# Nanobody mutations against bacterial NAD(P)H-dependent oxidoreductase subunit E

Target, NAD(P)H-dependent oxidoreductase subunit E (possibly one domain of it): MSWNDSMIKQAKKIIKMYPQKRSAIGPLLHLAQSKDGYISDDSIAVISELVGITEVQVKSVSTFYSMYKQEPTGKYLLSVCKSISCEINNSKEIIDVVKDFTGLNNNETDENDLFTFEAVECIGACGGAPAMQINYETVEGLSSENTIKLCEWLKEEQPDVIIAEEMQDNFGGTKSFDWAIKDQSGTTGSVPGFQTFNTTKEKK

Starting nanobody, numbered sequentially along the chain: EVQLVESGGGVVQPGGSLRLSCVASRIIGSKNIYAWYRQTPGNQRDWLATILRRGRTVYADSVKGRFTVSRDNAKNTVYLQMNSLRPEDTALYYCRDTGIFYWGQGTLVTVSS

Structure prediction before any mutation:
């Protein structure tokens, strides 16, 4: 799918935030993934043109980081931290619980396209381990019990919008850091804080 | 549609043991996740234990070490072994498959002297 004019405007705004265009590759890959649920060849081509680097270079970045998906994912991407700090806080048990709940191994999507599971390197939530992300929204301080409850909630309620604070309040434990500002726009795969040109109504 | 029928409840003295059974009517056991809950009058159902695919078990802190969940896939049956029972364990006990969104009648456990 080609990028529409709104996405191109967002992409150019993102690029302007960086002194060098190539520094925007990560945010642009997040934008591309928010559109398609994965990094398509069309998106690689658009990012290559906007940033001024080759498609092979964009592809190399997209395949190096596990957060960038090369194939469509399920409705909920379950990402459990496996870093050394998370291992110290028993993240292996959380990984095993999620695998045994979903029936999935690493990088698999279930037959109903509901869940995709991945074990990933930690990206800044080490003090709140064990931590998991659902569509890139973080929940910290997980136990085996609360992880099961969270997965059951996703399966039963199938919320269209994933909100980190809602999950933390209902299923999480001790947080490593309390973000005072909450993104009021829901997304499934966008970097937190990225605003779109969609028709979002007045916030309540 | 899968029906789950709980049984094995009864009256037992404090410190005693009971084994509850939950029989699935037609479900394929190894792909299913089963959980035990209990409820006292006027309260929400409390989660007690879950047995996941491949047999991993997880327990609520209130019953850990006293209750054991197990399954027999050939019989489509899930068990809850309850040991060291206390009066506060008196409740109606329910079994649930995560793919089922309704509750059965449960089985009553009364712990009293």

All structures and effects on binding here were computed, not measured.

1. The first round made S30D/I100Y/F101L. Binder Ser30 and Ile100 had no consistent target contact, while binder Phe101, in CDR3, lay against target Glu156. Predicted binding was stronger, and this design became the incumbent. Leu101 still rested on Glu156, and Asp30 and Tyr100 found no regular partner. Binder Arg53 was no longer near target Lys155, which may have eased repulsion, but no single mutation could be credited.

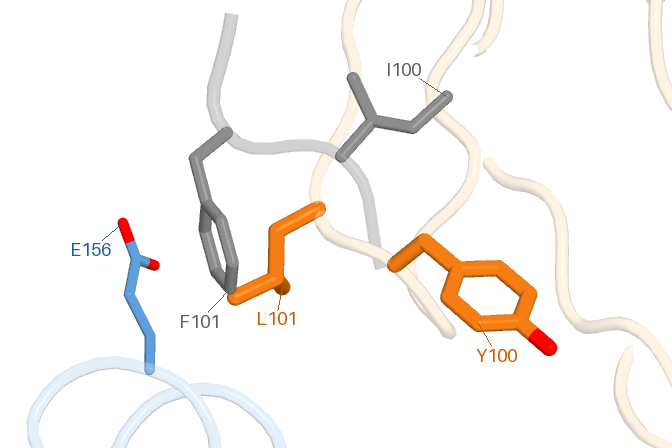
F101L and I100Y with target Glu156, showing old side chains in gray, new ones in orange and target residues in blue. Dashes in these pictures mark polar contacts in a single prediction; only those that persist from model to model count as bonds in the text.

2. L52R replaced the CDR2 leucine nestled against target Val97, Asp100, Phe101 and Ile148. The variant ranked far worse than the incumbent. It could not be placed reliably on the target, plausibly because a long, charged side chain suited this mostly hydrophobic patch poorly.

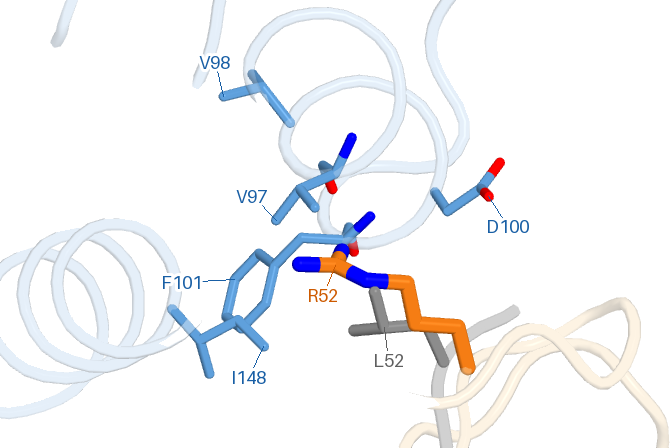
L52R overlaid on the earlier pose, with target Val97, Asp100, Phe101 and Ile148.

3. L52K/R96K/T98M changed the same leucine and two CDR3 residues: Arg96, salt-bridged to target Glu156, and Thr98, which touched target Glu152. Predicted binding was much weaker. No dependable pose emerged. A charge at position 52 may again have been costly, though the other mutations could have contributed.

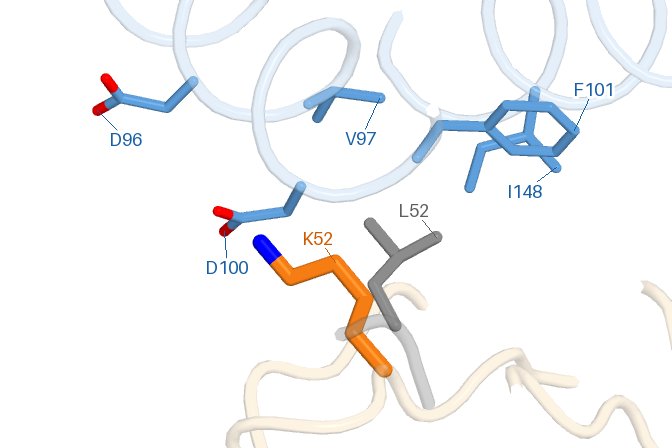
L52K overlaid on the earlier pose, with target Asp96, Val97, Asp100, Phe101 and Ile148.

4. L52V/R56H/V58N altered three CDR2 residues. Alongside Leu52, Arg56 formed salt bridges with target Asp96 and Asp100 and touched Val97, while Val58 met target Ser144 and Ile148. The design was expected to be a far weaker binder. Its placement was uncertain, perhaps because it gave up hydrophobic bulk and a positive charge at once.

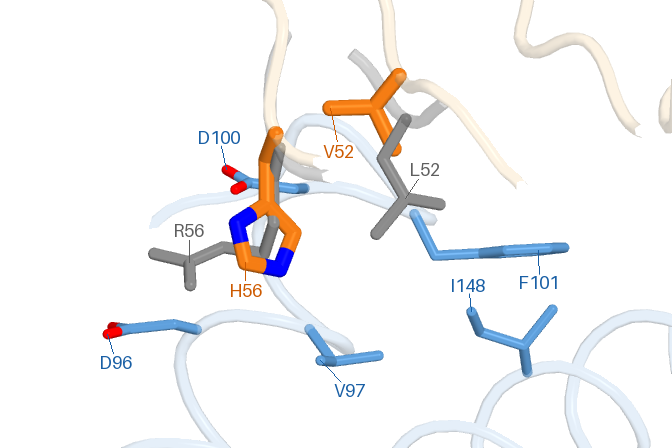
L52V and R56H overlaid on the earlier pose, with target Asp96, Val97, Asp100, Phe101 and Ile148.

5. I33H/R53N/R56Y replaced Arg56 along with Ile33, a CDR1 residue touching target Phe101, and Arg53. The latter lay against target Asp100 and Thr102 and hydrogen-bonded to the target backbone at Asp100 and Phe101. The variant ranked far worse. There was no trustworthy pose to inspect, but losing two arginines beside the target's aspartates was a plausible cause.

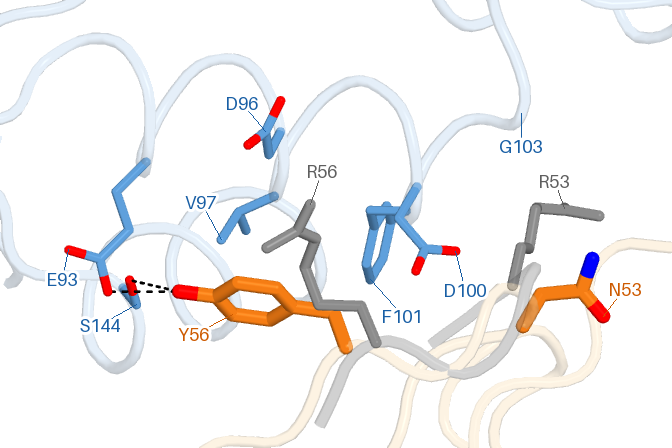
R56Y and R53N, with target residues including Asp96, Val97, Asp100 and Phe101.

6. L52I/R54K/T98P changed Leu52 on the hydrophobic patch, Arg54, salt-bridged to target Asp100, and Thr98 beside target Glu152. The design was predicted to bind much more weakly, and its contacts could not be established. Isoleucine's different branching or proline's backbone constraint may have disturbed the fit.

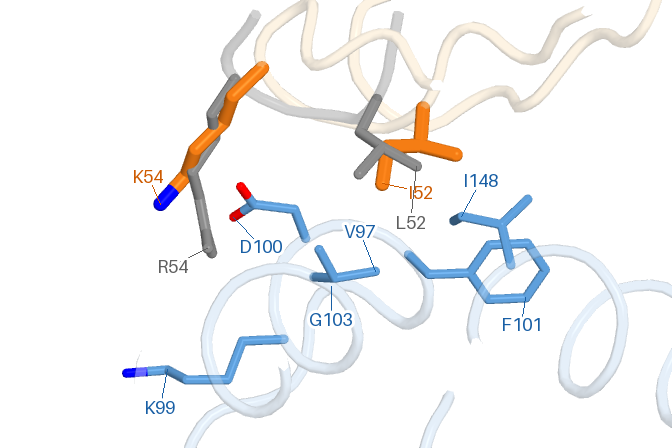
L52I and R54K, with target residues including Val97, Asp100, Phe101 and Ile148.

7. R56K exchanged the arginine bridging target Asp96 and Asp100 for lysine. Predicted binding was weaker. Lys56 paired with target Glu93 instead, still touching Val97 and making a backbone hydrogen bond with Asp100. Binder Arg54 also lost its salt bridge to Asp100. Charge alone seemed insufficient, probably because arginine's broad guanidinium group spans two carboxylates more readily than lysine's amine.

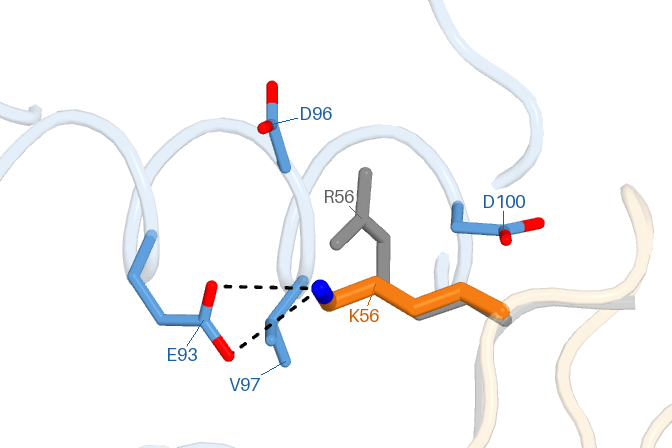
R56K with target Glu93, Asp96, Val97 and Asp100.

8. L101E replaced the CDR3 leucine resting on target Glu156. The variant ranked worse. Glu101 put a negative charge near Glu156, and the repulsion likely outweighed contacts gained elsewhere, including a salt bridge from binder Lys31 to target Glu111.

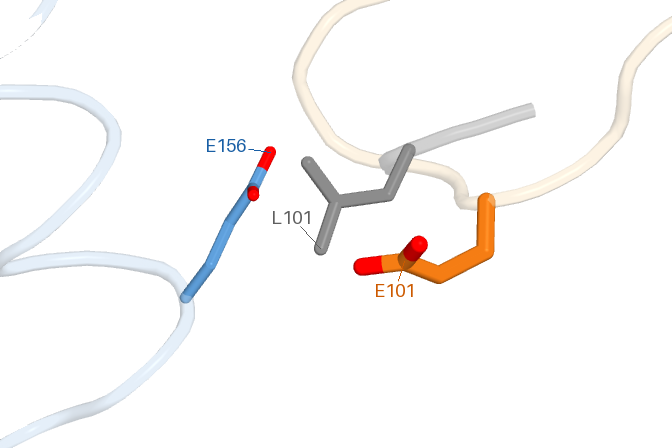
L101E beside target Glu156, with the old binder overlaid on the new pose.

9. L52Y/R54H/G99Q changed Leu52 on the hydrophobic patch, Arg54 at target Asp100, and Gly99, whose backbone hydrogen-bonded to target Lys155. The design was expected to be a much weaker binder. No convincing complex was modelled. Tyrosine may have been too bulky for the leucine's site, although its effect was not isolated.

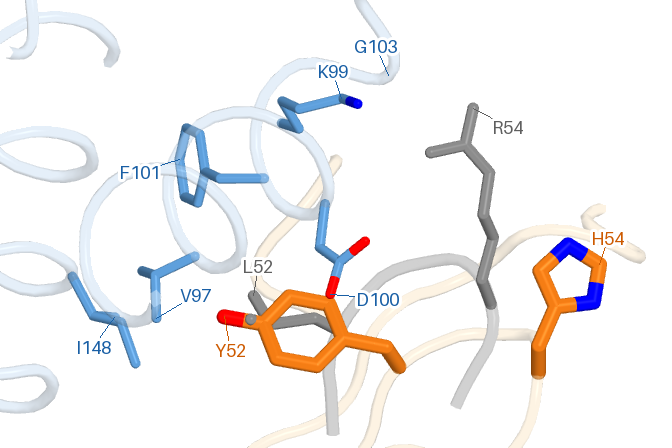
L52Y and R54H, with target residues including Val97, Asp100, Phe101 and Ile148.

10. G99D added a side chain to the CDR3 glycine whose backbone met target Lys155. The variant was predicted to bind more tightly and replaced the round 1 design as the incumbent. Asp99 formed a salt bridge with Lys155, and this pairing of opposite charges probably explained the gain.

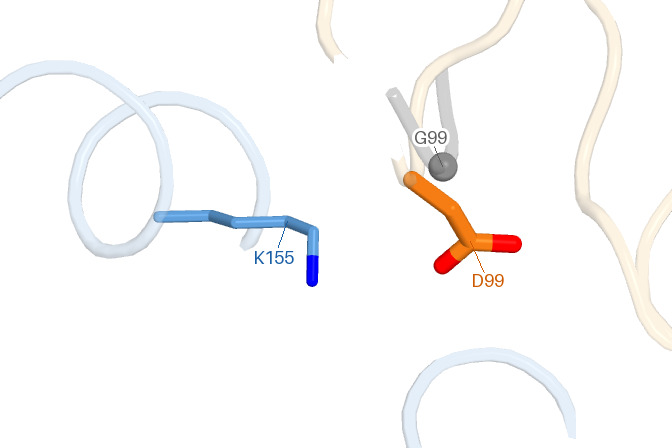
G99D with target Lys155.

11. R53M/T98Y/L101K changed Arg53, which lay along target Asp100 to Thr102, Thr98, which now touched target Phe101 and hydrogen-bonded to Glu152, and Leu101 on target Glu156. Predicted binding was weaker. Met53 and Tyr98 kept their packing but lost the hydrogen bonds to the target's Phe101 backbone and Glu152, respectively, while Lys101 only grazed Glu156. Any of these losses could have mattered.

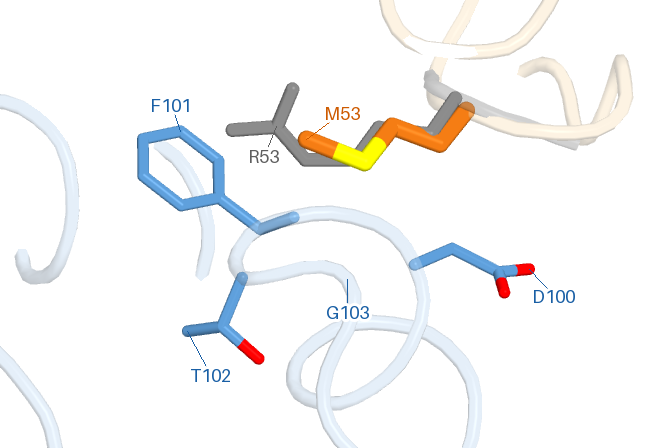
R53M with target Asp100, Phe101, Thr102 and Gly103.

12. T50A/R96G/L101R replaced Thr50, which touched target Ile148, and both binder residues contacting target Glu156. The design ranked far worse. Arg101 made a salt bridge with Glu156, but Ala50 and Gly96 held no lasting contacts. Binder Tyr37 also lost its hydrogen bond to target Glu152, and Thr98 left target Phe101. One new charge pair apparently could not offset those losses.

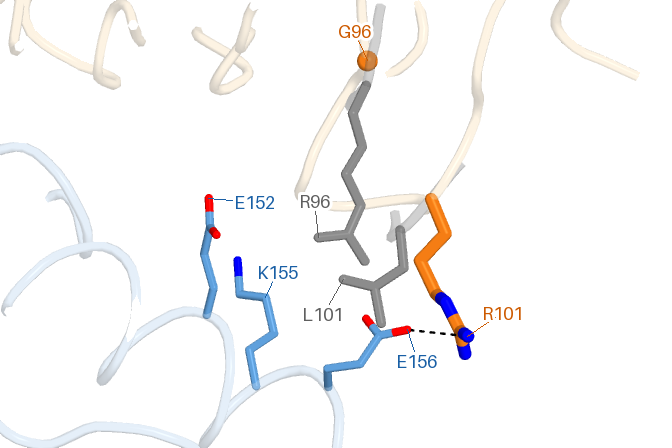
L101R and R96G with target Glu152, Lys155 and Glu156.

13. I33M/Y34F/R54G changed Ile33 on target Phe101, Tyr34, which had no regular target contact, and Arg54, salt-bridged to target Asp100. The variant ranked better and became the incumbent. Met33 still touched Phe101, while Phe34 and Gly54 had no consistent partner. The Arg54 and Asp99 salt bridges disappeared, as did Arg56's contact with target Val97 and the backbone hydrogen bond between Arg53 and target Asp100. The contacts did not explain the gain.

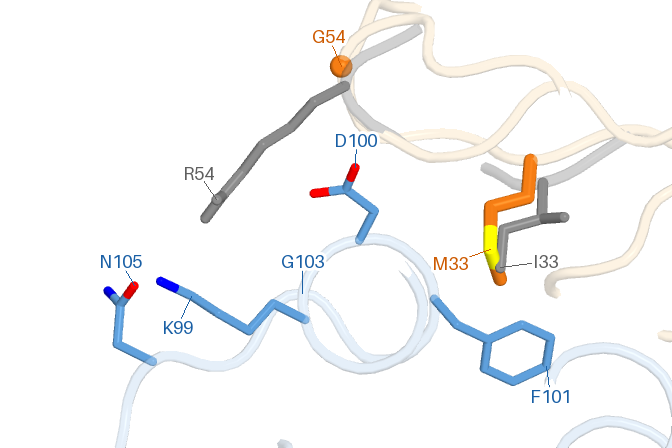
I33M and R54G, with target residues including Lys99, Asp100 and Phe101.

14. R53V/R56K/D99V replaced Arg53, hydrogen-bonded to the target's Phe101 backbone, Arg56, bridging target Asp96 and Asp100, and Asp99, whose backbone bonded to target Lys155. Predicted binding was far weaker, and the pose was unreliable. R56K had hurt alone in round 7, so it probably contributed here.

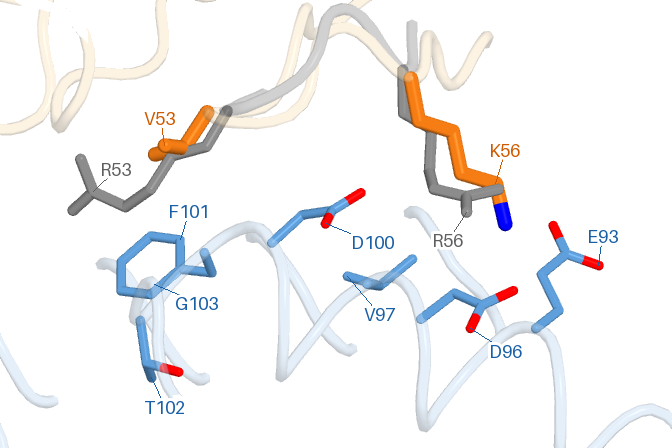
R53V and R56K, with target residues including Asp96, Asp100, Phe101 and Thr102.

15. M33I returned the methionine touching target Phe101 to isoleucine. Predicted binding was about the same, and the incumbent stayed. Ile33 met the same ring, and binder Arg53 regained its backbone hydrogen bond with target Asp100. This suggested that the gain in round 13 came from Y34F, R54G or both.

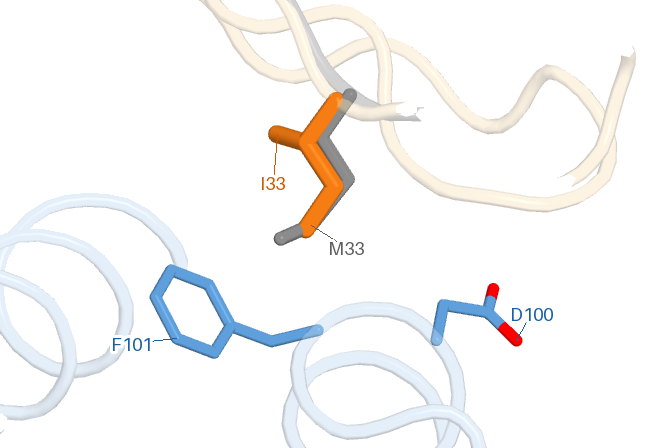
M33I with target Asp100 and Phe101.

The best design came from round 13 and carried S30D/I33M/Y34F/R54G/G99D/I100Y/F101L. It ranked far better than the start, with a confidently predicted interface.

Final sequence: EVQLVESGGGVVQPGGSLRLSCVASRIIGDKNMFAWYRQTPGNQRDWLATILRGGRTVYADSVKGRFTVSRDNAKNTVYLQMNSLRPEDTALYYCRDTDYLYWGQGTLVTVSS

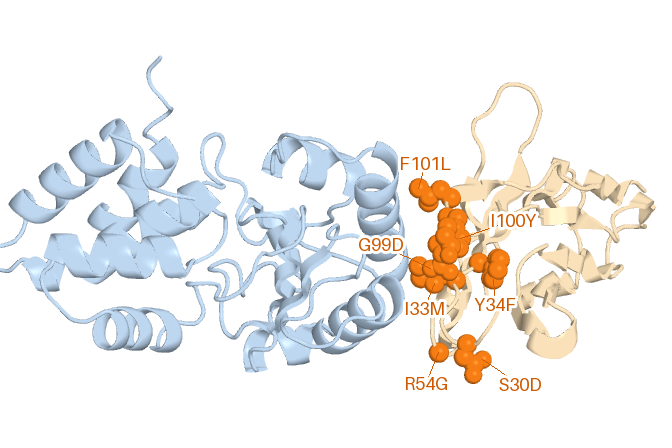
The final complex, with the target in pale blue, the binder in pale orange and side chains that differ from the start as orange spheres.

The predictions favored a binder that covered the target's hydrophobic Val97, Phe101 and Ile148 and matched the surrounding charges. Binder Leu52 sat on that patch, flanked by Thr50, Val58 and either methionine or isoleucine at position 33. Every variant lacking Leu52 ranked far worse, although only arginine was tried alone. Position 56 favored arginine over lysine for reaching target Asp96 and Asp100. Arg53 remained in every improved design, whereas Arg54 was dispensable.

Along the target's Glu145 to Glu156 stretch, the favored design kept framework Trp47 and Tyr37, Thr98 against target Glu152, and Arg96 paired with target Glu156, though none was tested singly. Aspartate was preferred to glycine at binder position 99 near target Lys155, even though its salt bridge did not persist, and leucine suited binder position 101. The predictions argued against a positive charge at binder position 52, a negative one at 101, and stripping the side chains at 50 and 96 together.